Mutating a minibinder against a YchF/TatD family DNA exonuclease

The target was a YchF/TatD family DNA exonuclease from Gammaproteobacteria, possibly one domain of it, and the starting design was an 85-residue helical minibinder. Every structure and outcome here is a computer prediction, and none was measured in a laboratory.

Target sequence: MIDSHCHLDRLELGERSLASALDEARAVGVDHFLCIGVSLDSAGGPLAVAEAHGDVSASVGVHPLYHSDRVPSVAELVALADHPQVVALGETGLDYFKNDNDPGVQQQAFIHHLQAASQLGLPTIVHTRAAVDDTLAIMREYADPQHVGVLHCFTESWDMAEAALDLGWYISISGIVTFGNADALREVARRVPAERLLIETDSPWLAPKPHRGLKNEPKYLPWVLECVAAQRGVRPGALDEQTSENFYRLFTRAAVR

Starting binder sequence: GRGGRSRRRREALLEQIDELMKRAQKKLKKVERSGSDSEESKKRIRRLQSALFPLSHMMLAVEFDDDDDDDDEIEALLDALWPFI

Modelled complex:
Amino acid sequence: MIDSHCHLDRLELGERSLASALDEARAVGVDHFLCIGVSLDSAGGPLAVAEAHGDVSASVGVHPLYHSDRVPSVAELVALADHPQVVALGETGLDYFKNDNDPGVQQQAFIHHLQAASQLGLPTIVHTRAAVDDTLAIMREYADPQHVGVLHCFTESWDMAEAALDLGWYISISGIVTFGNADALREVARRVPAERLLIETDSPWLAPKPHRGLKNEPKYLPWVLECVAAQRGVRPGALDEQTSENFYRLFTRAAVR
Amino acid sequence: GRGGRSRRRREALLEQIDELMKRAQKKLKKVERSGSDSEESKKRIRRLQSALFPLSHMMLAVEFDDDDDDDDEIEALLDALWPFI
Repeated sequence: MIDSHCHLDRLELGERSLASALDEARAVGVDHFLCIGVSLDSAGGPLAVAEAHGDVSASVGVHPLYHSDRVPSVAELVALADHPQVVALGETGLDYFKNDNDPGVQQQAFIHHLQAASQLGLPTIVHTRAAVDDTLAIMREYADPQHVGVLHCFTESWDMAEAALDLGWYISISGIVTFGNADALREVARRVPAERLLIETDSPWLAPKPHRGLKNEPKYLPWVLECVAAQRGVRPGALDEQTSENFYRLFTRAAVR
Repeated sequence: GRGGRSRRRREALLEQIDELMKRAQKKLKKVERSGSDSEESKKRIRRLQSALFPLSHMMLAVEFDDDDDDDDEIEALLDALWPFI
């Protein structure tokens, strides 16, 4: 199975090494990891992990909560993402939930990531929270239809999921699907077409039940897989195969390694 | 399900996360408005962003989780972050 979104350079392991954490994940059947960049200043973290581990890919981007008053240029994004280990632009997108961030800075940065992705022929990894209309509007206007992306750690309504799917985008489900108040998200996980579904941990955060209160790691991905498989009425092994195929269909550079 | 005590604790956690995020965001804007590219300013920006990122994930977790298994860990992290904000 593939962890399509994790922050391996940010895992909270105490005395354990990253190599040990990855070996534990491999032992439970996680055979590829996408390590997600959140800022240009820290882009070296995900890249170093991907260089050290042949089953790790990286992304380059600026998370909407990591923006300063300076919007990253398309040229900066292209220069950093033009690297064999980089398989996507991101994490990018919009987060309007209970924050005072200038929405114009987030919107322009999101547009620049989509433009860099189009220039490089790469997919985009998108964060969205409390920003449905602006996220969809920017995707419709600026996303390259030949280089779609994923709404990662999806928590919005089916109506938003359907609109993104109509644009050819993917939906990724995190450990939140196991949470007590996630009935609407479980319905989304059931309804997404099999060929557009991904799974993730978003580690070190959002540990799935029954591992709440623990620091999340990719080794907990099987609990996300089993929950989604149960919602869909399919065997976990069949969902594993489908989501792994979907991953390499979206992240084509990860398949050549 | 869970009584008013568990619901009140969840609401209190969301308020604490929200307050800490607001304070971190205000300080981040203040550093950014200075326009400084100094290493000191870059370190301050990184510290504030490093606080905002886990706080945002905690708000998401608390919103979707009616279980209190992680409430003690969430409170411990909030207590650890307040000195940096």

The binder's second helix made most of the contacts, laying Phe53, His57, Leu60 and Phe64 against a surface formed mainly by target loops. Its first helix ran alongside the target's Lys98, Asn99 and Asp100. An acidic stretch leading into its third helix paired with the target's Lys209, Arg212 and Lys215.

1. The first mutant combined His57Trp, Asp65Asn and Asp70Asn. His57 had hydrogen-bonded to the target's Asp202, and both aspartates had formed salt bridges with its Arg212. Carrying these mutations, the binder was predicted to attach less firmly. The tryptophan reached the target's His127 and His152 but made no hydrogen bond to Asp202, and the neutral asparagines could not keep the salt bridges. Those to the target's Lys209 and Lys215 also vanished, so lost polar pairing was a plausible cause.

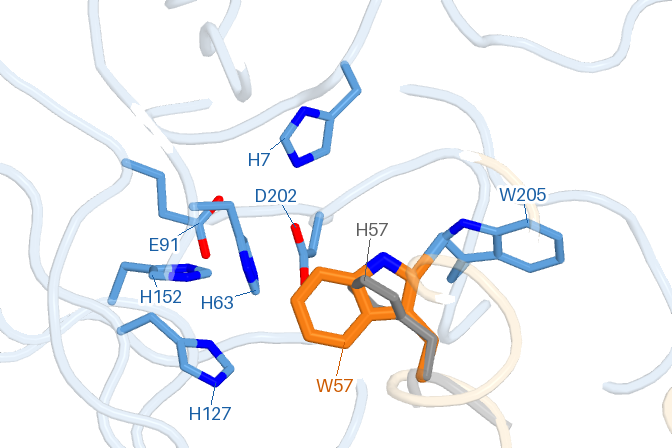
His57Trp near the target's His127, His152, Asp202 and Trp205, with the old side chain gray, the new one orange and target residues blue. Here and below, any dashes link polar atoms that lie close in one sampled model; a bond that most other predictions lack is treated as absent in the text.

2. Ser56Val and His57Tyr changed neighbors in the second helix, where the backbone of Ser56 had hydrogen-bonded to the target's Arg129 and His57 had met its Asp202, Trp205 and Leu206. After these mutations, the modelled binder held on more loosely than the starting design, still the best so far. Tyrosine kept the histidine's partners, while valine touched the target's Leu65 and lost the backbone bond. A branched valine may have suited the helix poorly, or the larger ring may have crowded the site.

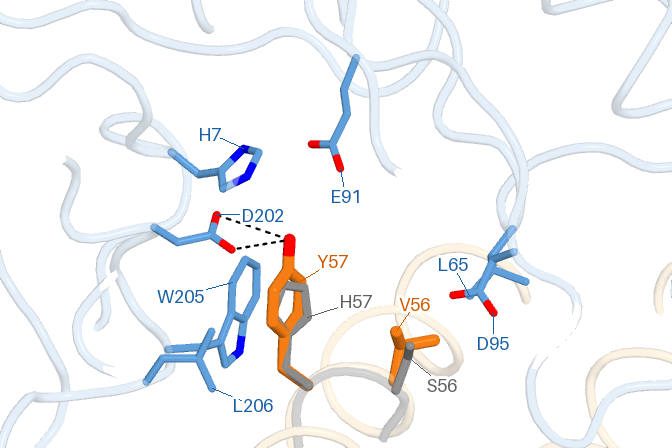
Ser56Val and His57Tyr near the target's Leu65, Asp202, Trp205 and Leu206.

3. Asp18Pro, Gln25Ser and Leu28Ile all lay in the first helix. Asp18 had rested against the target's Lys98 and Gln25 against its Asn99, while Leu28 had no lasting contact. The computed verdict was neutral for binding. Proline still met Lys98, serine only grazed the target and isoleucine stayed clear, suggesting that the original side chains contributed little.

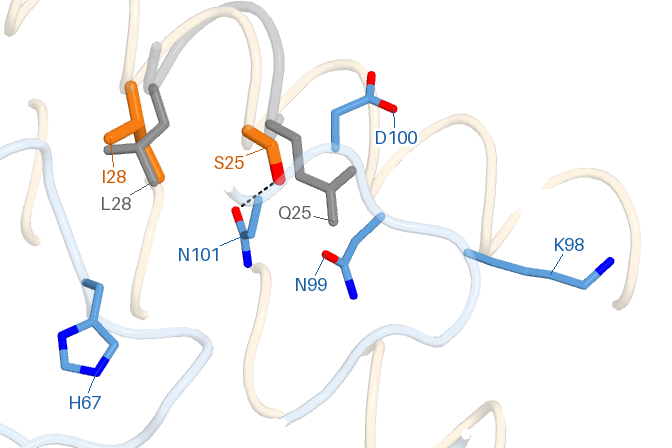
Gln25Ser and Leu28Ile beside the target's Lys98, Asn99, Asp100 and Asn101.

4. Next came Ser50Tyr, Phe53Tyr and Leu60Ser. Ser50 had brushed the target's Tyr66, Phe53 had sat among its His7, Val38, His63, Tyr66 and Trp205, and Leu60 had lain against its Arg129, Ile176 and Leu206. Against the best design so far, this mutant was predicted to be a much poorer binder. Tyr50 leaned on the target's Arg10, Tyr53 added hydrogen bonds to its His7 and Glu91, and Ser60 bonded to its Arg129. These gains probably could not repay the cost of burying a hydroxyl at 53 or losing nonpolar bulk at 60.

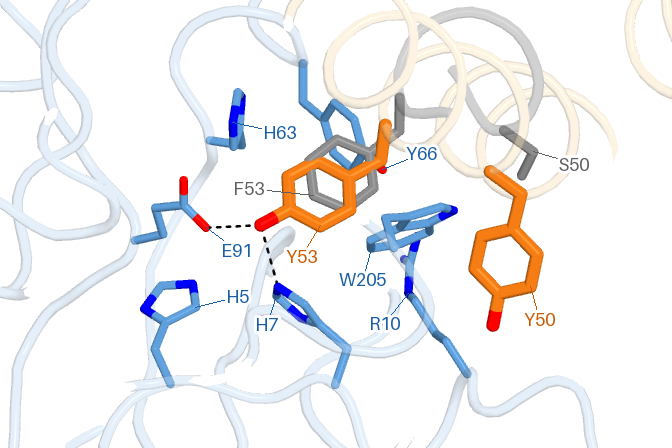
Ser50Tyr and Phe53Tyr near the target's His7, Arg10, Tyr66, Glu91 and Trp205.

5. Glu63Tyr and Asp65Ser replaced acids that had formed salt bridges with the target's Arg129 and Arg212, respectively. Seemingly, the mutant's predicted affinity was about the same as that of the best design so far. Both bridges went, along with others from the acidic stretch, but new hydrogen bonds appeared, including one from the Tyr63 backbone to the target's Asn181. These charge pairs therefore looked replaceable.

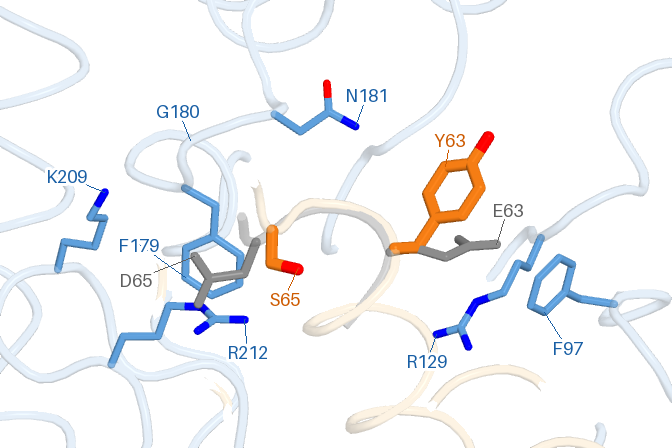
Glu63Tyr and Asp65Ser near the target's Arg129, Asn181 and Arg212.

6. Phe53Gly was joined by Asp66Leu and Asp69Trp. Phe53 had filled its largely aromatic pocket, Asp66 had paired with the target's Lys209, and Asp69 had skimmed its Arg212. Carrying all three, the binder was expected to attach far less firmly. Glycine offered only a backbone hydrogen bond to the target's Tyr66, neither new loop residue found a firm contact, and several salt bridges disappeared. The emptied pocket was the likeliest cause, though it was not tested alone.

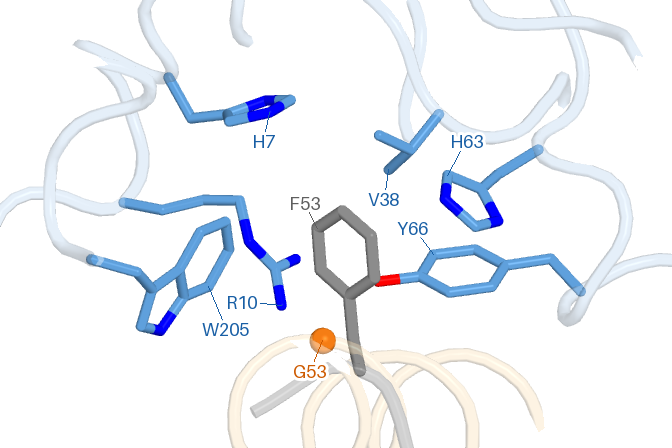
Phe53Gly among the target's His7, Val38, His63, Tyr66 and Trp205.

7. Ala61Pro, Glu63Val and Phe64Tyr altered the end of the second helix. Ala61 had made only glancing contacts, Glu63 had paired with the target's Arg129, and Phe64 had nestled among its Thr155, Ile176, Phe179 and Ala182. After these mutations, the binder was predicted to hold on much more loosely than the best design so far. Proline pressed against the target's Phe179, Leu206 and Arg212, valine lost the salt bridge, and tyrosine bonded to the backbone of its Thr155. Proline cannot donate a helical hydrogen bond, so it may have distorted this segment.

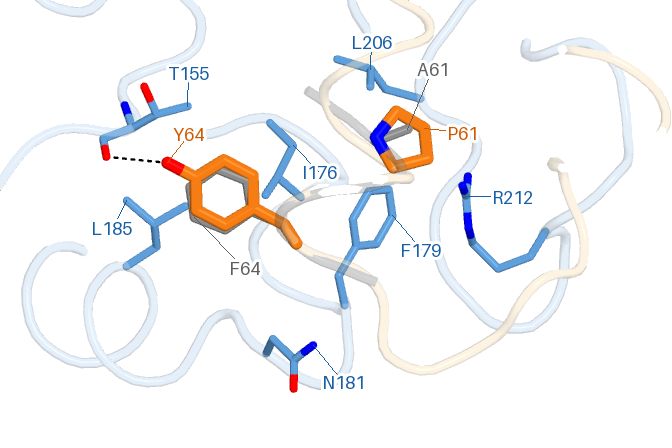
Ala61Pro and Phe64Tyr near the target's Thr155, Ile176, Phe179, Leu206 and Arg212.

8. Lys29Arg was paired with Leu52Pro. Lys29 had hydrogen-bonded to the backbone of the target's Asp100, and Leu52 had just reached its Leu65. The prediction rated the pair destabilizing for binding. Arginine kept the backbone bond and proline settled against Leu65, but the binder's neighboring Phe53 lost touch with the target's His7. Strain from a proline within the helix seemed the likelier explanation.

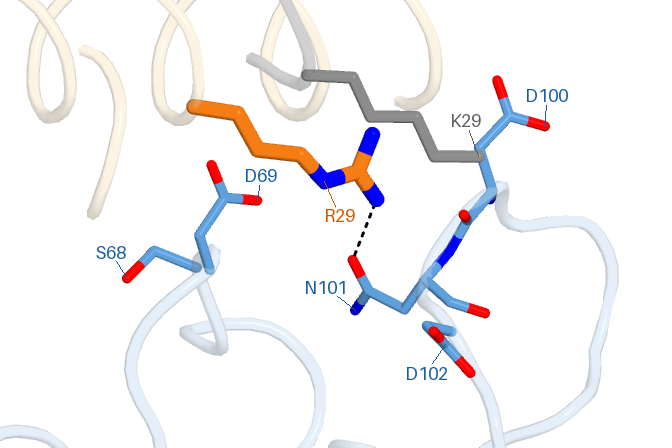
Lys29Arg near the target's Asp100, Asn101 and Asp102.

9. Glu32Asp and Glu73Ala changed opposite edges of the interface, where Glu32 had touched the target's Ser68 and Glu73 had paired with its Lys215. Against the best design so far, predicted binding was essentially unchanged. Asp32 hydrogen-bonded to Ser68 but came close to the like-charged Asp69 of the target, and alanine traded the salt bridge for contact with its Leu214. Small gains and losses may have cancelled.

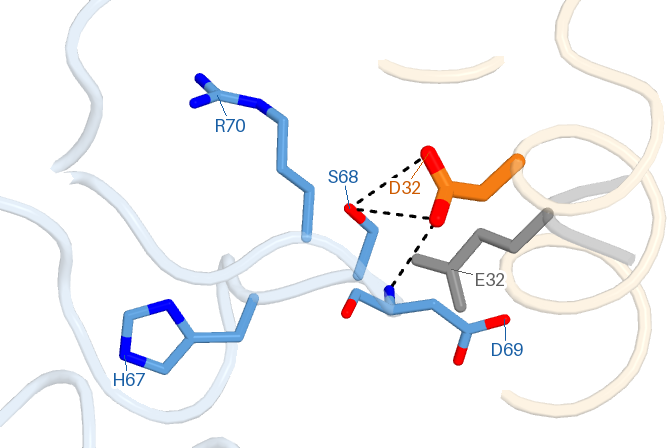
Glu32Asp near the target's Ser68 and Asp69.

10. Gln25Met, Glu32Val and Leu60Trp replaced residues that had touched the target's Asn99, its Ser68 and its Ile176 patch, respectively. The mutant's computed affinity appeared to match that of the best design so far. Methionine and valine kept the old partners, and tryptophan spread onto the target's His127, Cys153 and Thr155. Position 60 evidently had room for a larger hydrophobic group, though the wider contact brought this combination no benefit.

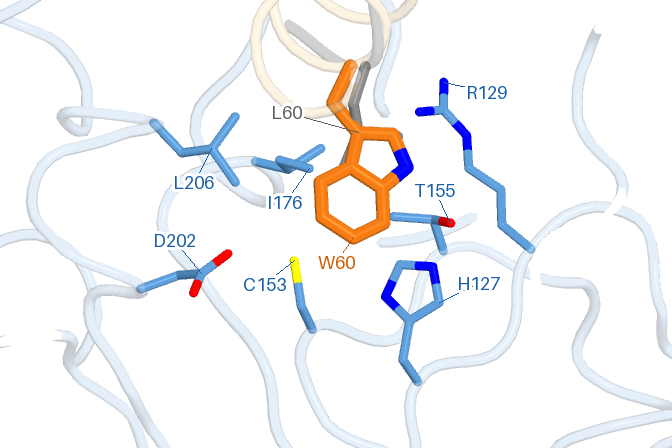
Leu60Trp among the target's His127, Arg129, Cys153, Thr155, Ile176 and Leu206.

11. Glu32Lys reversed the charge beside the target's Ser68, and Phe53Leu replaced the ring in the pocket lined by its His63, Tyr66 and Trp205. Carrying both, the binder was predicted to attach with about equal firmness. Lysine bonded to the backbone of Tyr66, and leucine kept every pocket partner except the target's His7. Nonpolar filling seemed to matter more at 53 than aromaticity.

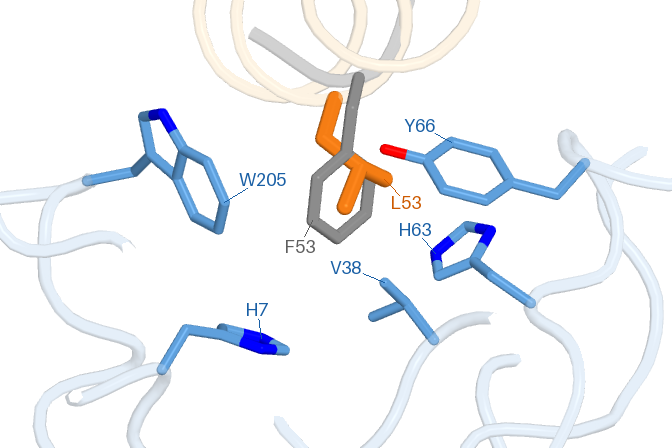
Phe53Leu among the target's His7, Val38, His63, Tyr66 and Trp205.

12. His57Leu and Ala61Ile replaced the histidine bonded to the target's Asp202 and the alanine skimming its Leu206. After these mutations, the modelled grip was looser than that of the best design so far. Both new residues touched Leu206, but the Asp202 bond was gone and the acidic stretch lost more salt bridges than it gained. Every mutant that replaced His57 had now fallen behind, suggesting that its size and polarity together suited the site, although it was never changed alone.

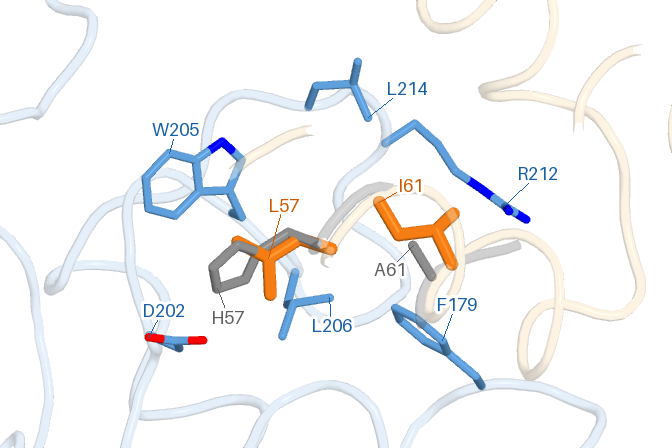
His57Leu and Ala61Ile near the target's Asp202, Trp205 and Leu206.

13. Ser50Ala and Leu60Met were conservative swaps of a serine near the target's Tyr66 and a leucine against its Arg129, Ile176 and Leu206. In the prediction they were neutral for binding. Alanine remained at the fringe, and methionine kept Arg129 and Ile176, consistent with position 60 accepting various sizeable hydrophobic residues.

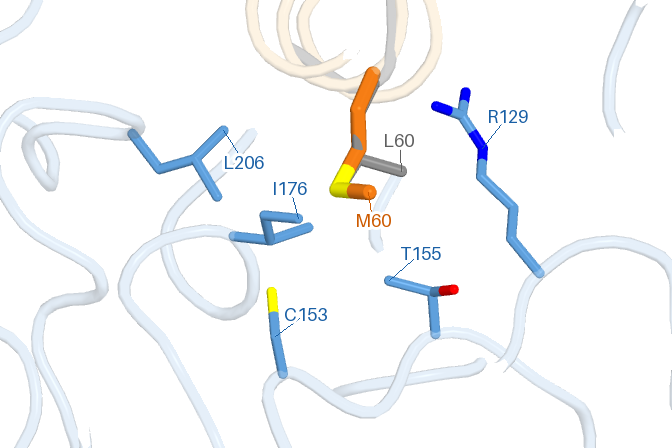
Leu60Met near the target's Arg129, Ile176 and Leu206.

14. Gln49Pro and Phe64Leu struck both ends of the second helix's contact face. Gln49 had bonded to the backbone of the target's Tyr66, and Phe64 had spanned its Thr155, Ile176, Phe179 and Ala182. Against the best design so far, the result was a far poorer predicted binder. Proline lost the hydrogen bond, and leucine covered only Ile176, though its backbone still bonded to the target's Asn181. An underfilled pocket, a disturbed helix or both could have been responsible.

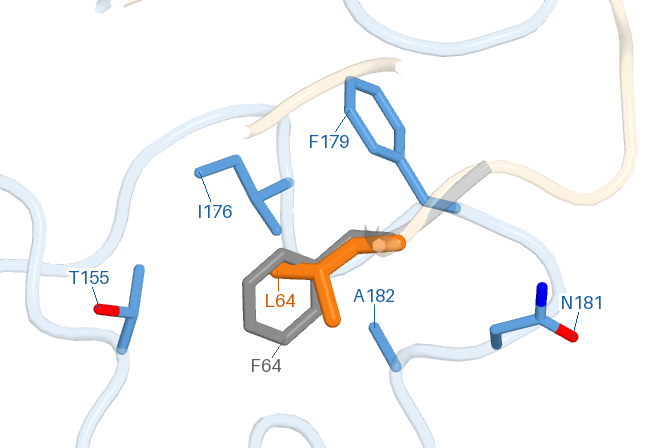
Phe64Leu near the target's Thr155, Ile176, Phe179 and Ala182.

15. Ser50Asp and Ser56Met replaced a serine that had brushed the target's Tyr66 and another whose backbone had bonded to its Arg129. The mutant's predicted affinity was higher than that of the best design so far. Asp50 formed a salt bridge with the target's Arg10 and a hydrogen bond to Tyr66. Met56 reached the target's Leu65 and His127 and, unlike valine, kept the backbone bond. The binder's Arg46 also paired with the target's Asp41. Both mutations plausibly helped by adding contacts without sacrificing any, and both were carried forward.

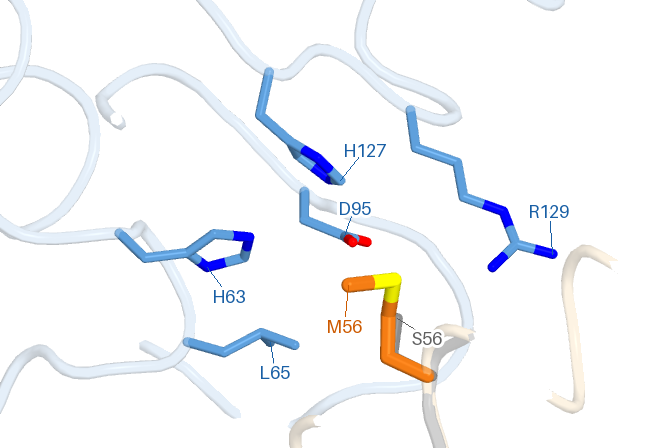
Ser56Met near the target's His63, Leu65, His127 and Arg129.

16. Gln25Phe, Lys29Arg and Asp66Pro were added to that design. Gln25 had touched the target's Asn99, Lys29 now only grazed its Asp100, and Asp66 had met its Gly180, Asn181 and Lys209. Carrying these mutations, the binder was predicted to attach more firmly. Phenylalanine stretched across the target's Leu65, Asn99 and Asp100, while arginine formed a salt bridge with Asp100 and a hydrogen bond to its Asn101. Proline, here in a loop, gave up Lys209 but kept the other partners. The first helix seemed better anchored, which also pointed to Leu52Pro as the trouble in mutant 8. All three were kept.

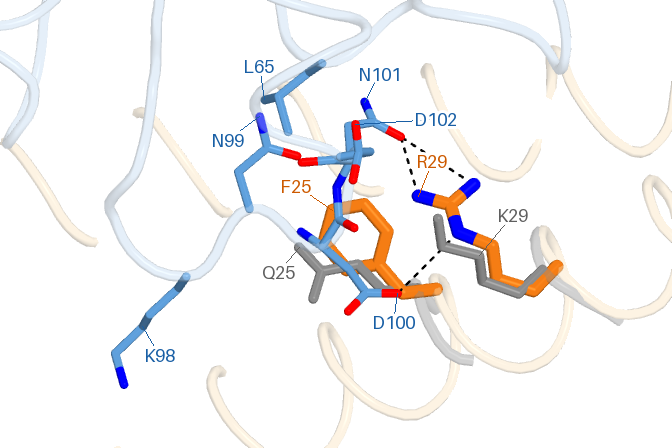
Gln25Phe and Lys29Arg near the target's Leu65, Asn99, Asp100 and Asn101.

17. Phe64Tyr and Glu73Val changed the ring in the target's Ile176 and Phe179 pocket and the acid paired with its Lys215. After these mutations, the binder was expected to hold on about as tightly as the best design so far, so neither was kept. Tyrosine preserved the pocket contacts and bonded to the backbone of the target's Thr155, while valine lost the salt bridge. This tolerance suggested that the large drop in mutant 7 came from its other mutations.

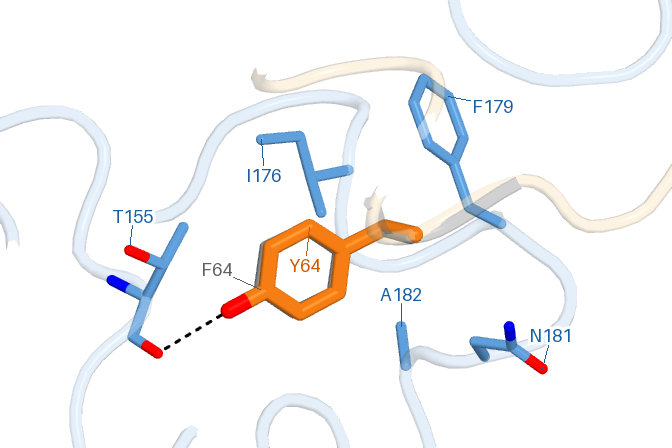
Phe64Tyr near the target's Thr155, Ile176, Phe179, Asn181 and Ala182.

The best design overall was mutant 16, carrying Gln25Phe, Lys29Arg, Ser50Asp, Ser56Met and Asp66Pro. It was predicted to bind far better than the start, with a confidently modelled interface.

Final binder sequence: GRGGRSRRRREALLEQIDELMKRAFKKLRKVERSGSDSEESKKRIRRLQDALFPLMHMMLAVEFDPDDDDDDEIEALLDALWPFI

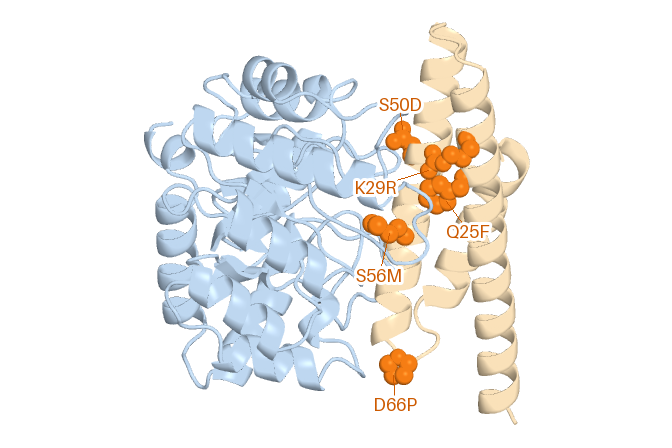
The final complex, with the target pale blue, the binder pale orange and side chains that differ from the start as orange spheres.

For this target, the predictions favored an unbroken second helix with phenylalanine or leucine at binder position 53, histidine at 57 facing the target's Asp202, a sizeable hydrophobic residue at 60 and an aromatic ring at 64. Around that core, they favored an acid at 50 for the target's Arg10 together with methionine at 56 for its Leu65 and His127. They also favored phenylalanine at 25 and arginine at 29 against the target's Asn99 to Asn101 loop, gained together with proline at 66. Binder positions 32 and 73 were permissive, and individual salt bridges in the acidic stretch seemed expendable. The predictions disfavored mutants that put proline in the second helix, shrank the side chains at 53 or 60 drastically, lost the ring at 64 or replaced His57, even when new contacts appeared.